# Mutations in a nanobody designed against RIBF1

The target was chloroplastic FAD synthetase 1 (RIBF1) from Arabidopsis thaliana.

Target sequence: AEGLSPVAGGIVALGKFDALHIGHRELAIQAARIGTPYLLSFVGLAEVLGWKPRAPIVAKCDRKRVLSSWASYCGNIAPVEFEIEFASVRHLNPQQFVEKLSRELRVCGVVAGENYRFGYRASGDASELVRLCKDFGISAYIINSVMDKNQVSVNTEEEDSKSKERGQVSSTRVRHALAAGDVRYVTELLGRPHRVISRTRTQDLTSKRGRISLQTSSLLNLPPGNGVYKACSLIVGDKHPISCKVIVDTSNLYIETEEERFHNSDESQEFQLLGIEFG

Starting nanobody, numbered sequentially rather than by an antibody scheme: ELQLVESGGGLVQAGGSLTVSCAASGFTFSDYAMGWSRQAPGKERELVAAITYGGSTSYADTVKGRFTISRDNAKNTLYLQMNSLKPEDTAMYYCAAKAWYFENFSDDWDYWGQGTQVTVSG

Co-folded model of the target and the binder:
């Protein structure tokens, strides 16, 4: 392909952007300080690596909203996500990958974390990325990891000396916090309340005695663990968020609100997207 | 489905040696970095040793010179040889695995085994 790529001339943040957590946000912030910010995302990982399918942390349809919310951190330019099939790059050695960034994708620069690994069998590291980018005429910027601080220990003098024991913010930490039902900690890791999206039949949006009942199979992304969540928000269409309590169990998600005056934005549709924010 | 099963734990005298192993199944073993972590009662889980896809190793300072991590890709097995054991090494030892791809590496591991108990007396 000899035409310009969608990311030509841009600054591409490198990483795995499954959670869009605060570490991912920091990469985008740095890219925006240098130029036009993009996130380079890989798709098809499960098929290549043999993983079991699992619910995404961020619903596909919700990713643009999250990235748009980063515009205020990024000089009023929301980063744009560009997807590459992992199978198309999996076998490239580090030099071949950087060559692809330079000659095929035509990027002007890259941003990566200090622990970035790339190339076949993760054979390249951040220092090699910098060296190779110089060889191919691309700017490279390495940023420090965003570190996880356990909120349970936030009020002790010992916290400062122990902050690095927990390592960097990661998608795995987000998943564990969600499974534990610790939605306040999830909010800290994500830099936003966790939003779960349901593709819900319009008939099920009618409150019965102040309760909406949804099957967990209708959820498009990972809910928190089984439990009762008292400080949630329900988002229906373009309406103002409605305060609610949410009860999560294995098969169902129940939404309880004292407001019974909510309407879908298009009653003629059989299905609608429903947002549920935890925390 | 990826599974990690540890074995070889037990009771050993201080100064003694023990090898624990981890049998892996359900994935291409050579595509994973492997590691051993331990958790003593009342303590947080600690990474003890790690070995990359290509065989490079790293160790916690508390075990350097005493422990050796190794992998046998033909048998899909991870090993930890523990020498000069101390009572402080008493812990549940967990096998961990992380698939490679292009990302910021973190200390968080994708998969964990159920653990094998190592108890050092004396």

Every structure and binding outcome described here was computed, not measured.

## Candidate 1: D108N

When the binder took on D108N in CDR3, its predicted engagement fell far below that of the starting design, which remained the baseline. Asp108 had rested against target Thr172, whereas the mutant could not be placed reliably on the target. Asparagine is close to aspartate in size but neutral, so the negative charge probably mattered, although the Thr172 contact alone did not explain why.

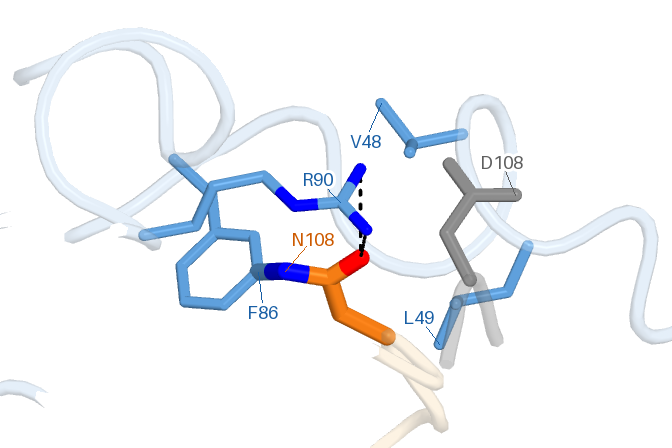
D108N with the old binder laid onto the new pose, showing the old side chain in gray, the new one in orange, and target Val48, Leu49, Phe86 and Arg90 in blue. Each close-up shows one of several predicted models, with close polar atoms joined by dashes; the text follows the consensus of the predictions, so the two can differ.

## Candidate 2: S58Y

The CDR2 mutant S58Y was predicted to bind more tightly than the baseline and replaced it. Ser58 had made no consistent contact, while the longer tyrosine grazed target Asn115 and Gln168.

The pose also shifted. Binder Glu44 met target Tyr185, binder Tyr101 met target Arg121, and binder Phe102 gained a backbone hydrogen bond with target Arg117. Binder Trp100 lost its packing against target Arg90, Tyr120 and Arg121. The benefit may have owed more to this rearrangement than to the tyrosine's own light contacts.

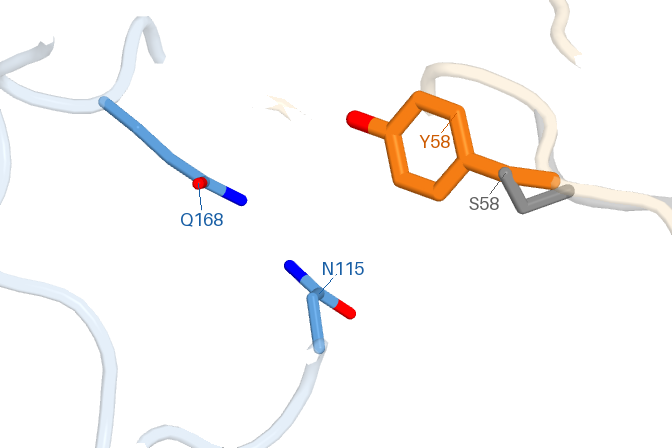
S58Y near target Asn115 and Gln168, with the old binder laid onto the new pose.

## Candidate 3: F105V

For F105V in CDR3, the computed verdict was strongly unfavorable, and the baseline stood. Phe105 had lain against target Arg117 while sharing a backbone hydrogen bond with target Asn115. Valine gave no trustworthy pose. Being short and branched next to the backbone, it may have fallen short of the arginine or distorted the loop.

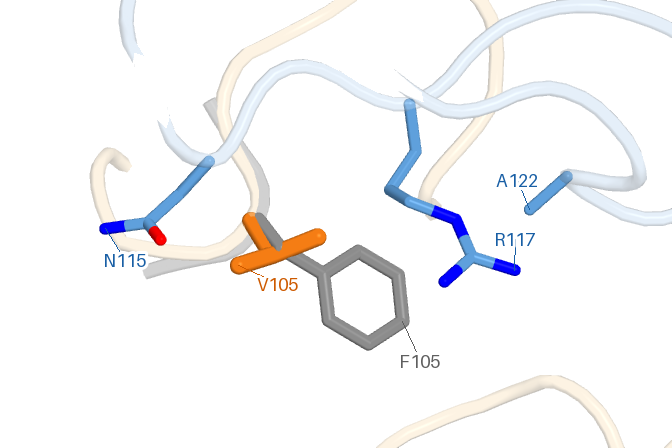
F105V with target Asn115, Arg117 and Ala122.

## Candidate 4: F105E

Against the baseline, the predicted outcome for F105E was a loss, and the mutation was dropped. In a shifted pose, glutamate left target Asn115 and Arg117, hydrogen-bonding instead to target His21, His24 and the Ser171 backbone. Binder Glu44 gained salt bridges with target Arg166 and Arg173, but binder Phe102 lost contact with target Phe86. The new polar interactions apparently could not make up for the loop's former fit.

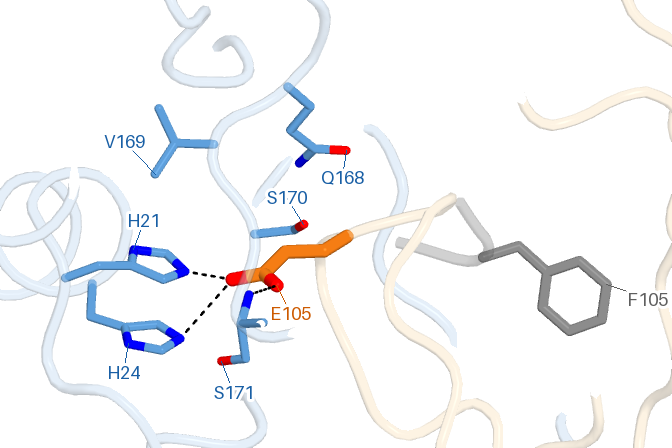
F105E with target His21, His24, Gln168, Val169, Ser170 and Ser171, the old binder overlaid on the new pose.

## Candidate 5: F105L

Mutant F105L showed enhanced predicted binding and became the baseline, with S58Y retained. Leucine preserved both the backbone bond with target Asn115 and the packing against target Arg117. Elsewhere, binder Asp107 no longer sat near the like-charged target Asp18, which may have eased repulsion. Leucine is nonpolar, unlike glutamate, and branches farther out than valine, so it plausibly filled phenylalanine's role with less bulk.

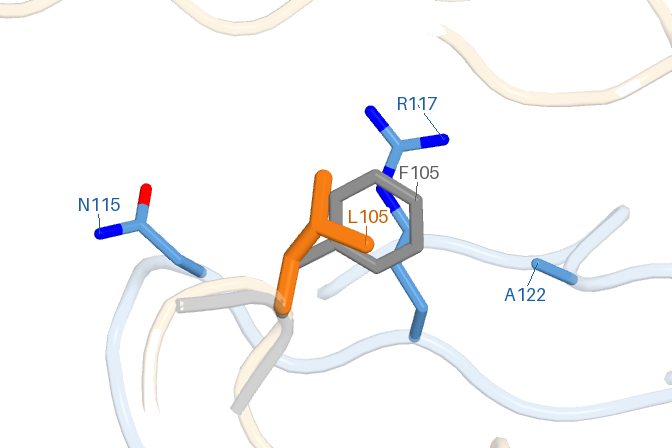
F105L with target Asn115, Arg117 and Ala122.

## Candidate 6: D31E

With D31E in CDR1, the binder's engagement was expected to be preserved, and the baseline stayed unchanged. Asp31 had only brushed target Arg90 and Arg121, while the longer glutamate formed a salt bridge with Arg90. Binder Lys43 also paired with target Glu158 but approached the like-charged target Lys164. Salt bridges must repay the cost of displacing water from their charges, which may be why these brought no clear benefit.

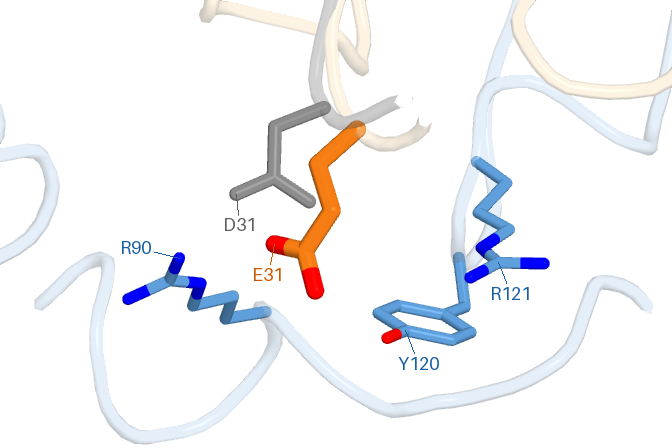
D31E with target Arg90, Tyr120 and Arg121.

## Candidate 7: W109Y

The CDR3 mutant W109Y was modelled as a looser binder than the baseline and was set aside. Both residues hydrogen-bonded to target Thr172 through their backbone, so that contact did not explain the difference. However, binder Leu105 lost its packing against target Arg117, and binder Asp107 lost its hydrogen bonds to target His21 and His24. The larger tryptophan may have helped position the surrounding loop.

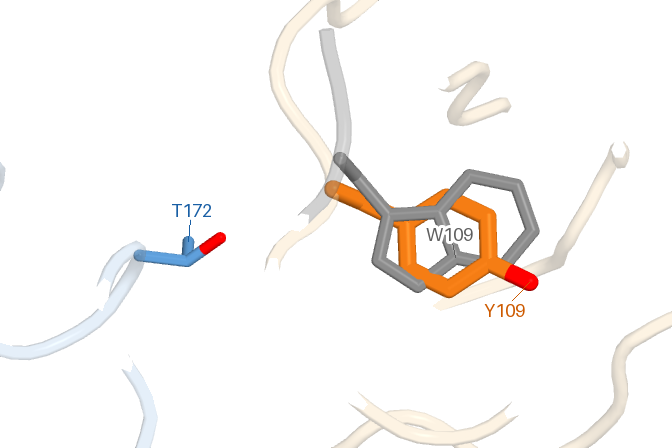
W109Y with target Thr172.

## Candidate 8: F102M

For F102M in CDR3, the predicted verdict was unfavorable, leaving the baseline in place. Phe102 had occupied a hydrophobic pocket formed by target Phe42, Phe86, Val89, Phe97, Phe118 and Gly119. Methionine stayed in the pocket but lost Phe86 and Gly119, along with the backbone bond to target Arg117. A slender, flexible chain probably complemented these aromatic walls less well than a ring did.

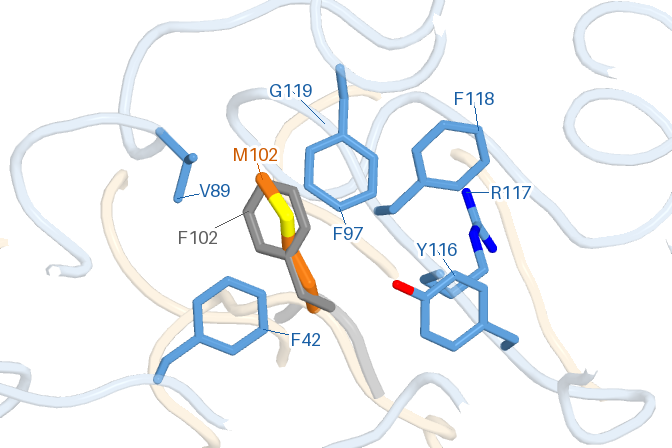
F102M with target Phe42, Val89, Phe97, Tyr116, Arg117, Phe118 and Gly119.

## Candidate 9: F102W

Relative to the baseline, the computed outcome for F102W was a slight gain, and the mutation was carried forward. Tryptophan kept phenylalanine's pocket contacts and hydrogen-bonded to the backbone of target Gly119, though the backbone bond with target Arg117 disappeared. Binder Tyr53 and Ser56 gained hydrogen bonds to target Arg121 and Arg117, respectively. Together with the methionine result, this suggested that the pocket suited a large aromatic side chain.

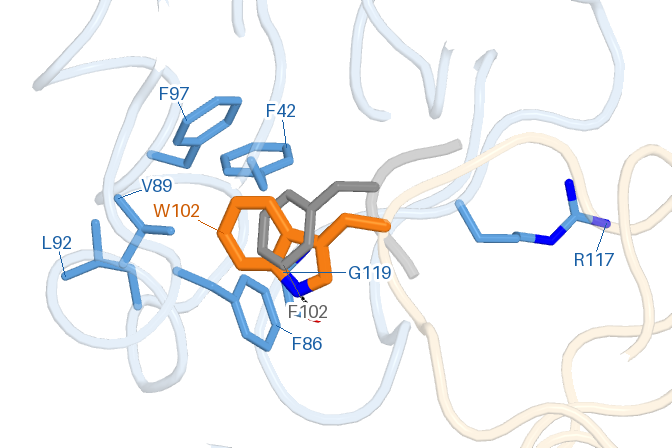
F102W with target Phe42, Phe86, Val89, Leu92, Phe97, Arg117 and Gly119.

## Candidate 10: D110E

Mutant D110E, in CDR3, left predicted binding about the same and was not adopted. Asp110 had formed a salt bridge with target Arg54, whereas glutamate simply lay against target Trp51 and Arg54. Elsewhere, binder Ser30 replaced binder Tyr53 as a hydrogen-bond partner of target Arg121. The gains and losses seemed to cancel.

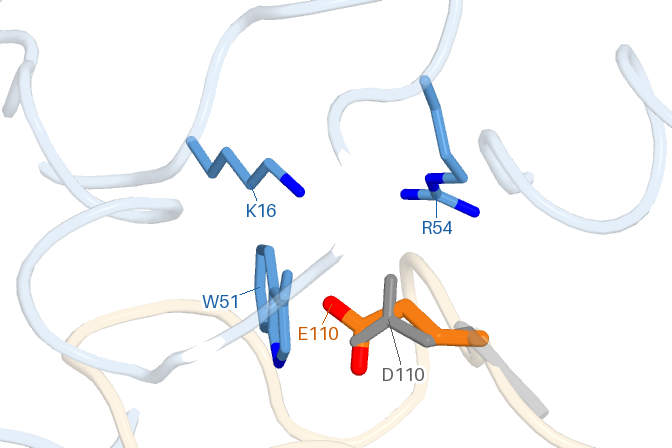
D110E with target Lys16, Trp51 and Arg54.

## Candidate 11: A99V

When the binder took on A99V in CDR3, its modelled engagement was essentially unchanged, so the baseline kept alanine. Both side chains nestled against target Leu49 and Trp51. Valine's extra bulk was apparently tolerated, but it reached no new partner.

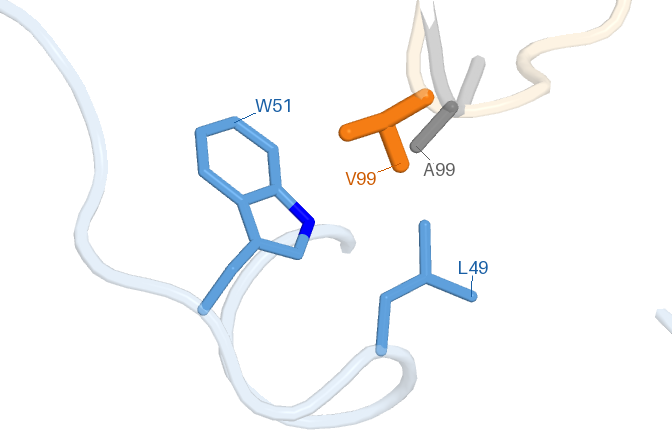
A99V with target Leu49 and Trp51.

## Candidate 12: A99Y

The A99Y mutant was predicted to bind more tightly than the baseline and took its place. Tyrosine gave up target Trp51, kept target Leu49 and formed a hydrogen bond with target Arg90. Nearby, binder Tyr101 gained packing against target Phe42 and a hydrogen bond to its backbone. Tyrosine's length and polar tip, which alanine and valine lack, probably let it serve both a nonpolar and a charged neighbor.

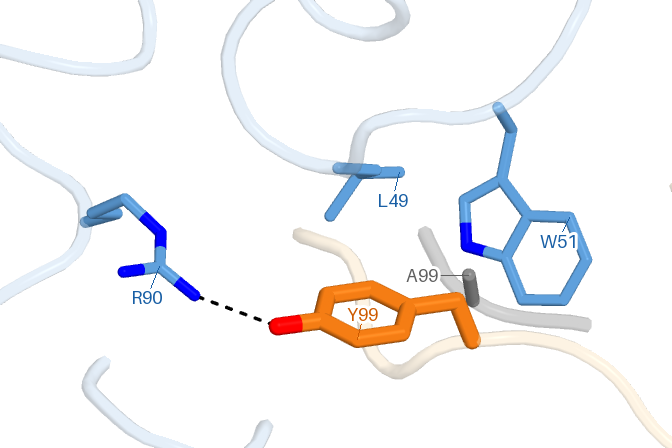
A99Y with target Leu49, Trp51 and Arg90.

## Candidate 13: D107N

For D107N in CDR3, the modelled verdict was sharply unfavorable, and the baseline held. Asp107 had hydrogen-bonded to target His21, His24 and Ser171, and its backbone had paired with those of target Ser171 and Thr172. Asparagine retained only a backbone bond to Thr172. Replacing a charged acceptor oxygen with a neutral donor group likely disrupted this network.

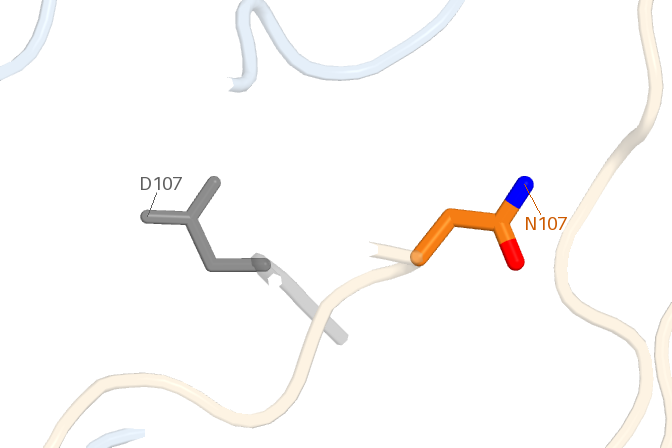
D107N with the old binder laid onto the new pose and no target residues drawn.

## Candidate 14: E103D

Compared with the baseline, the predicted outcome for E103D in CDR3 was a large loss, and glutamate was kept. Glu103 had leaned on target Lys16 and shared a backbone hydrogen bond with target Arg117. The mutant's placement was too uncertain to interpret. Because aspartate has the same charge, its shorter reach or different backbone preferences were the likelier cause.

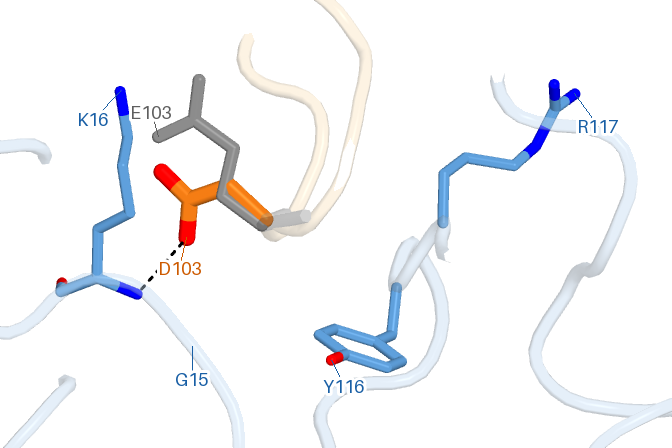
E103D with target Gly15, Lys16, Tyr116 and Arg117.

## The combination of S58Y, A99Y, F102W and F105L

Candidate 12, carrying these four mutations, was the best overall. It was predicted to bind far better than the starting design, and its interface was modelled with confidence.

Final sequence: ELQLVESGGGLVQAGGSLTVSCAASGFTFSDYAMGWSRQAPGKERELVAAITYGGSTYYADTVKGRFTISRDNAKNTLYLQMNSLKPEDTAMYYCAAKYWYWENLSDDWDYWGQGTQVTVSG

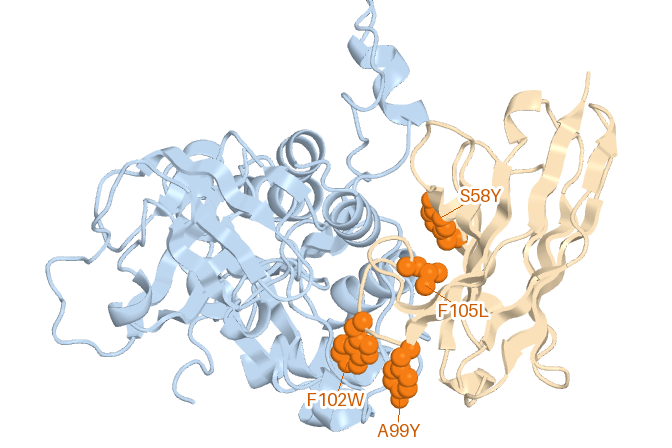
The whole final complex, with the target in pale blue, the binder in pale orange, and side chains that differ from the start as orange spheres.

## What this target wanted from a binder

The predictions favored an interface carried mainly by CDR3. At binder position 102, they favored a large aromatic residue for the phenylalanine-rich pocket, with tryptophan slightly ahead of phenylalanine. They preferred leucine at 105, against target Arg117, and tyrosine at 99, spanning target Leu49 and Arg90. In CDR2, they favored tyrosine at 58, beside target Asn115 and Gln168.

They also favored keeping the binder's Trp109 and its acidic Glu103, Asp107 and Asp108. In the final model, Asp107 engaged target His21, His24 and Ser171, while Asp108 formed salt bridges with target Lys16, Arg54 and Arg175. Binder positions 31 and 110 accepted either aspartate or glutamate.

Above all, the predictions argued against asparagine at 107 or 108, aspartate at 103 and valine at 105. Less strongly, they disfavored glutamate at 105, methionine at 102 and tyrosine at 109.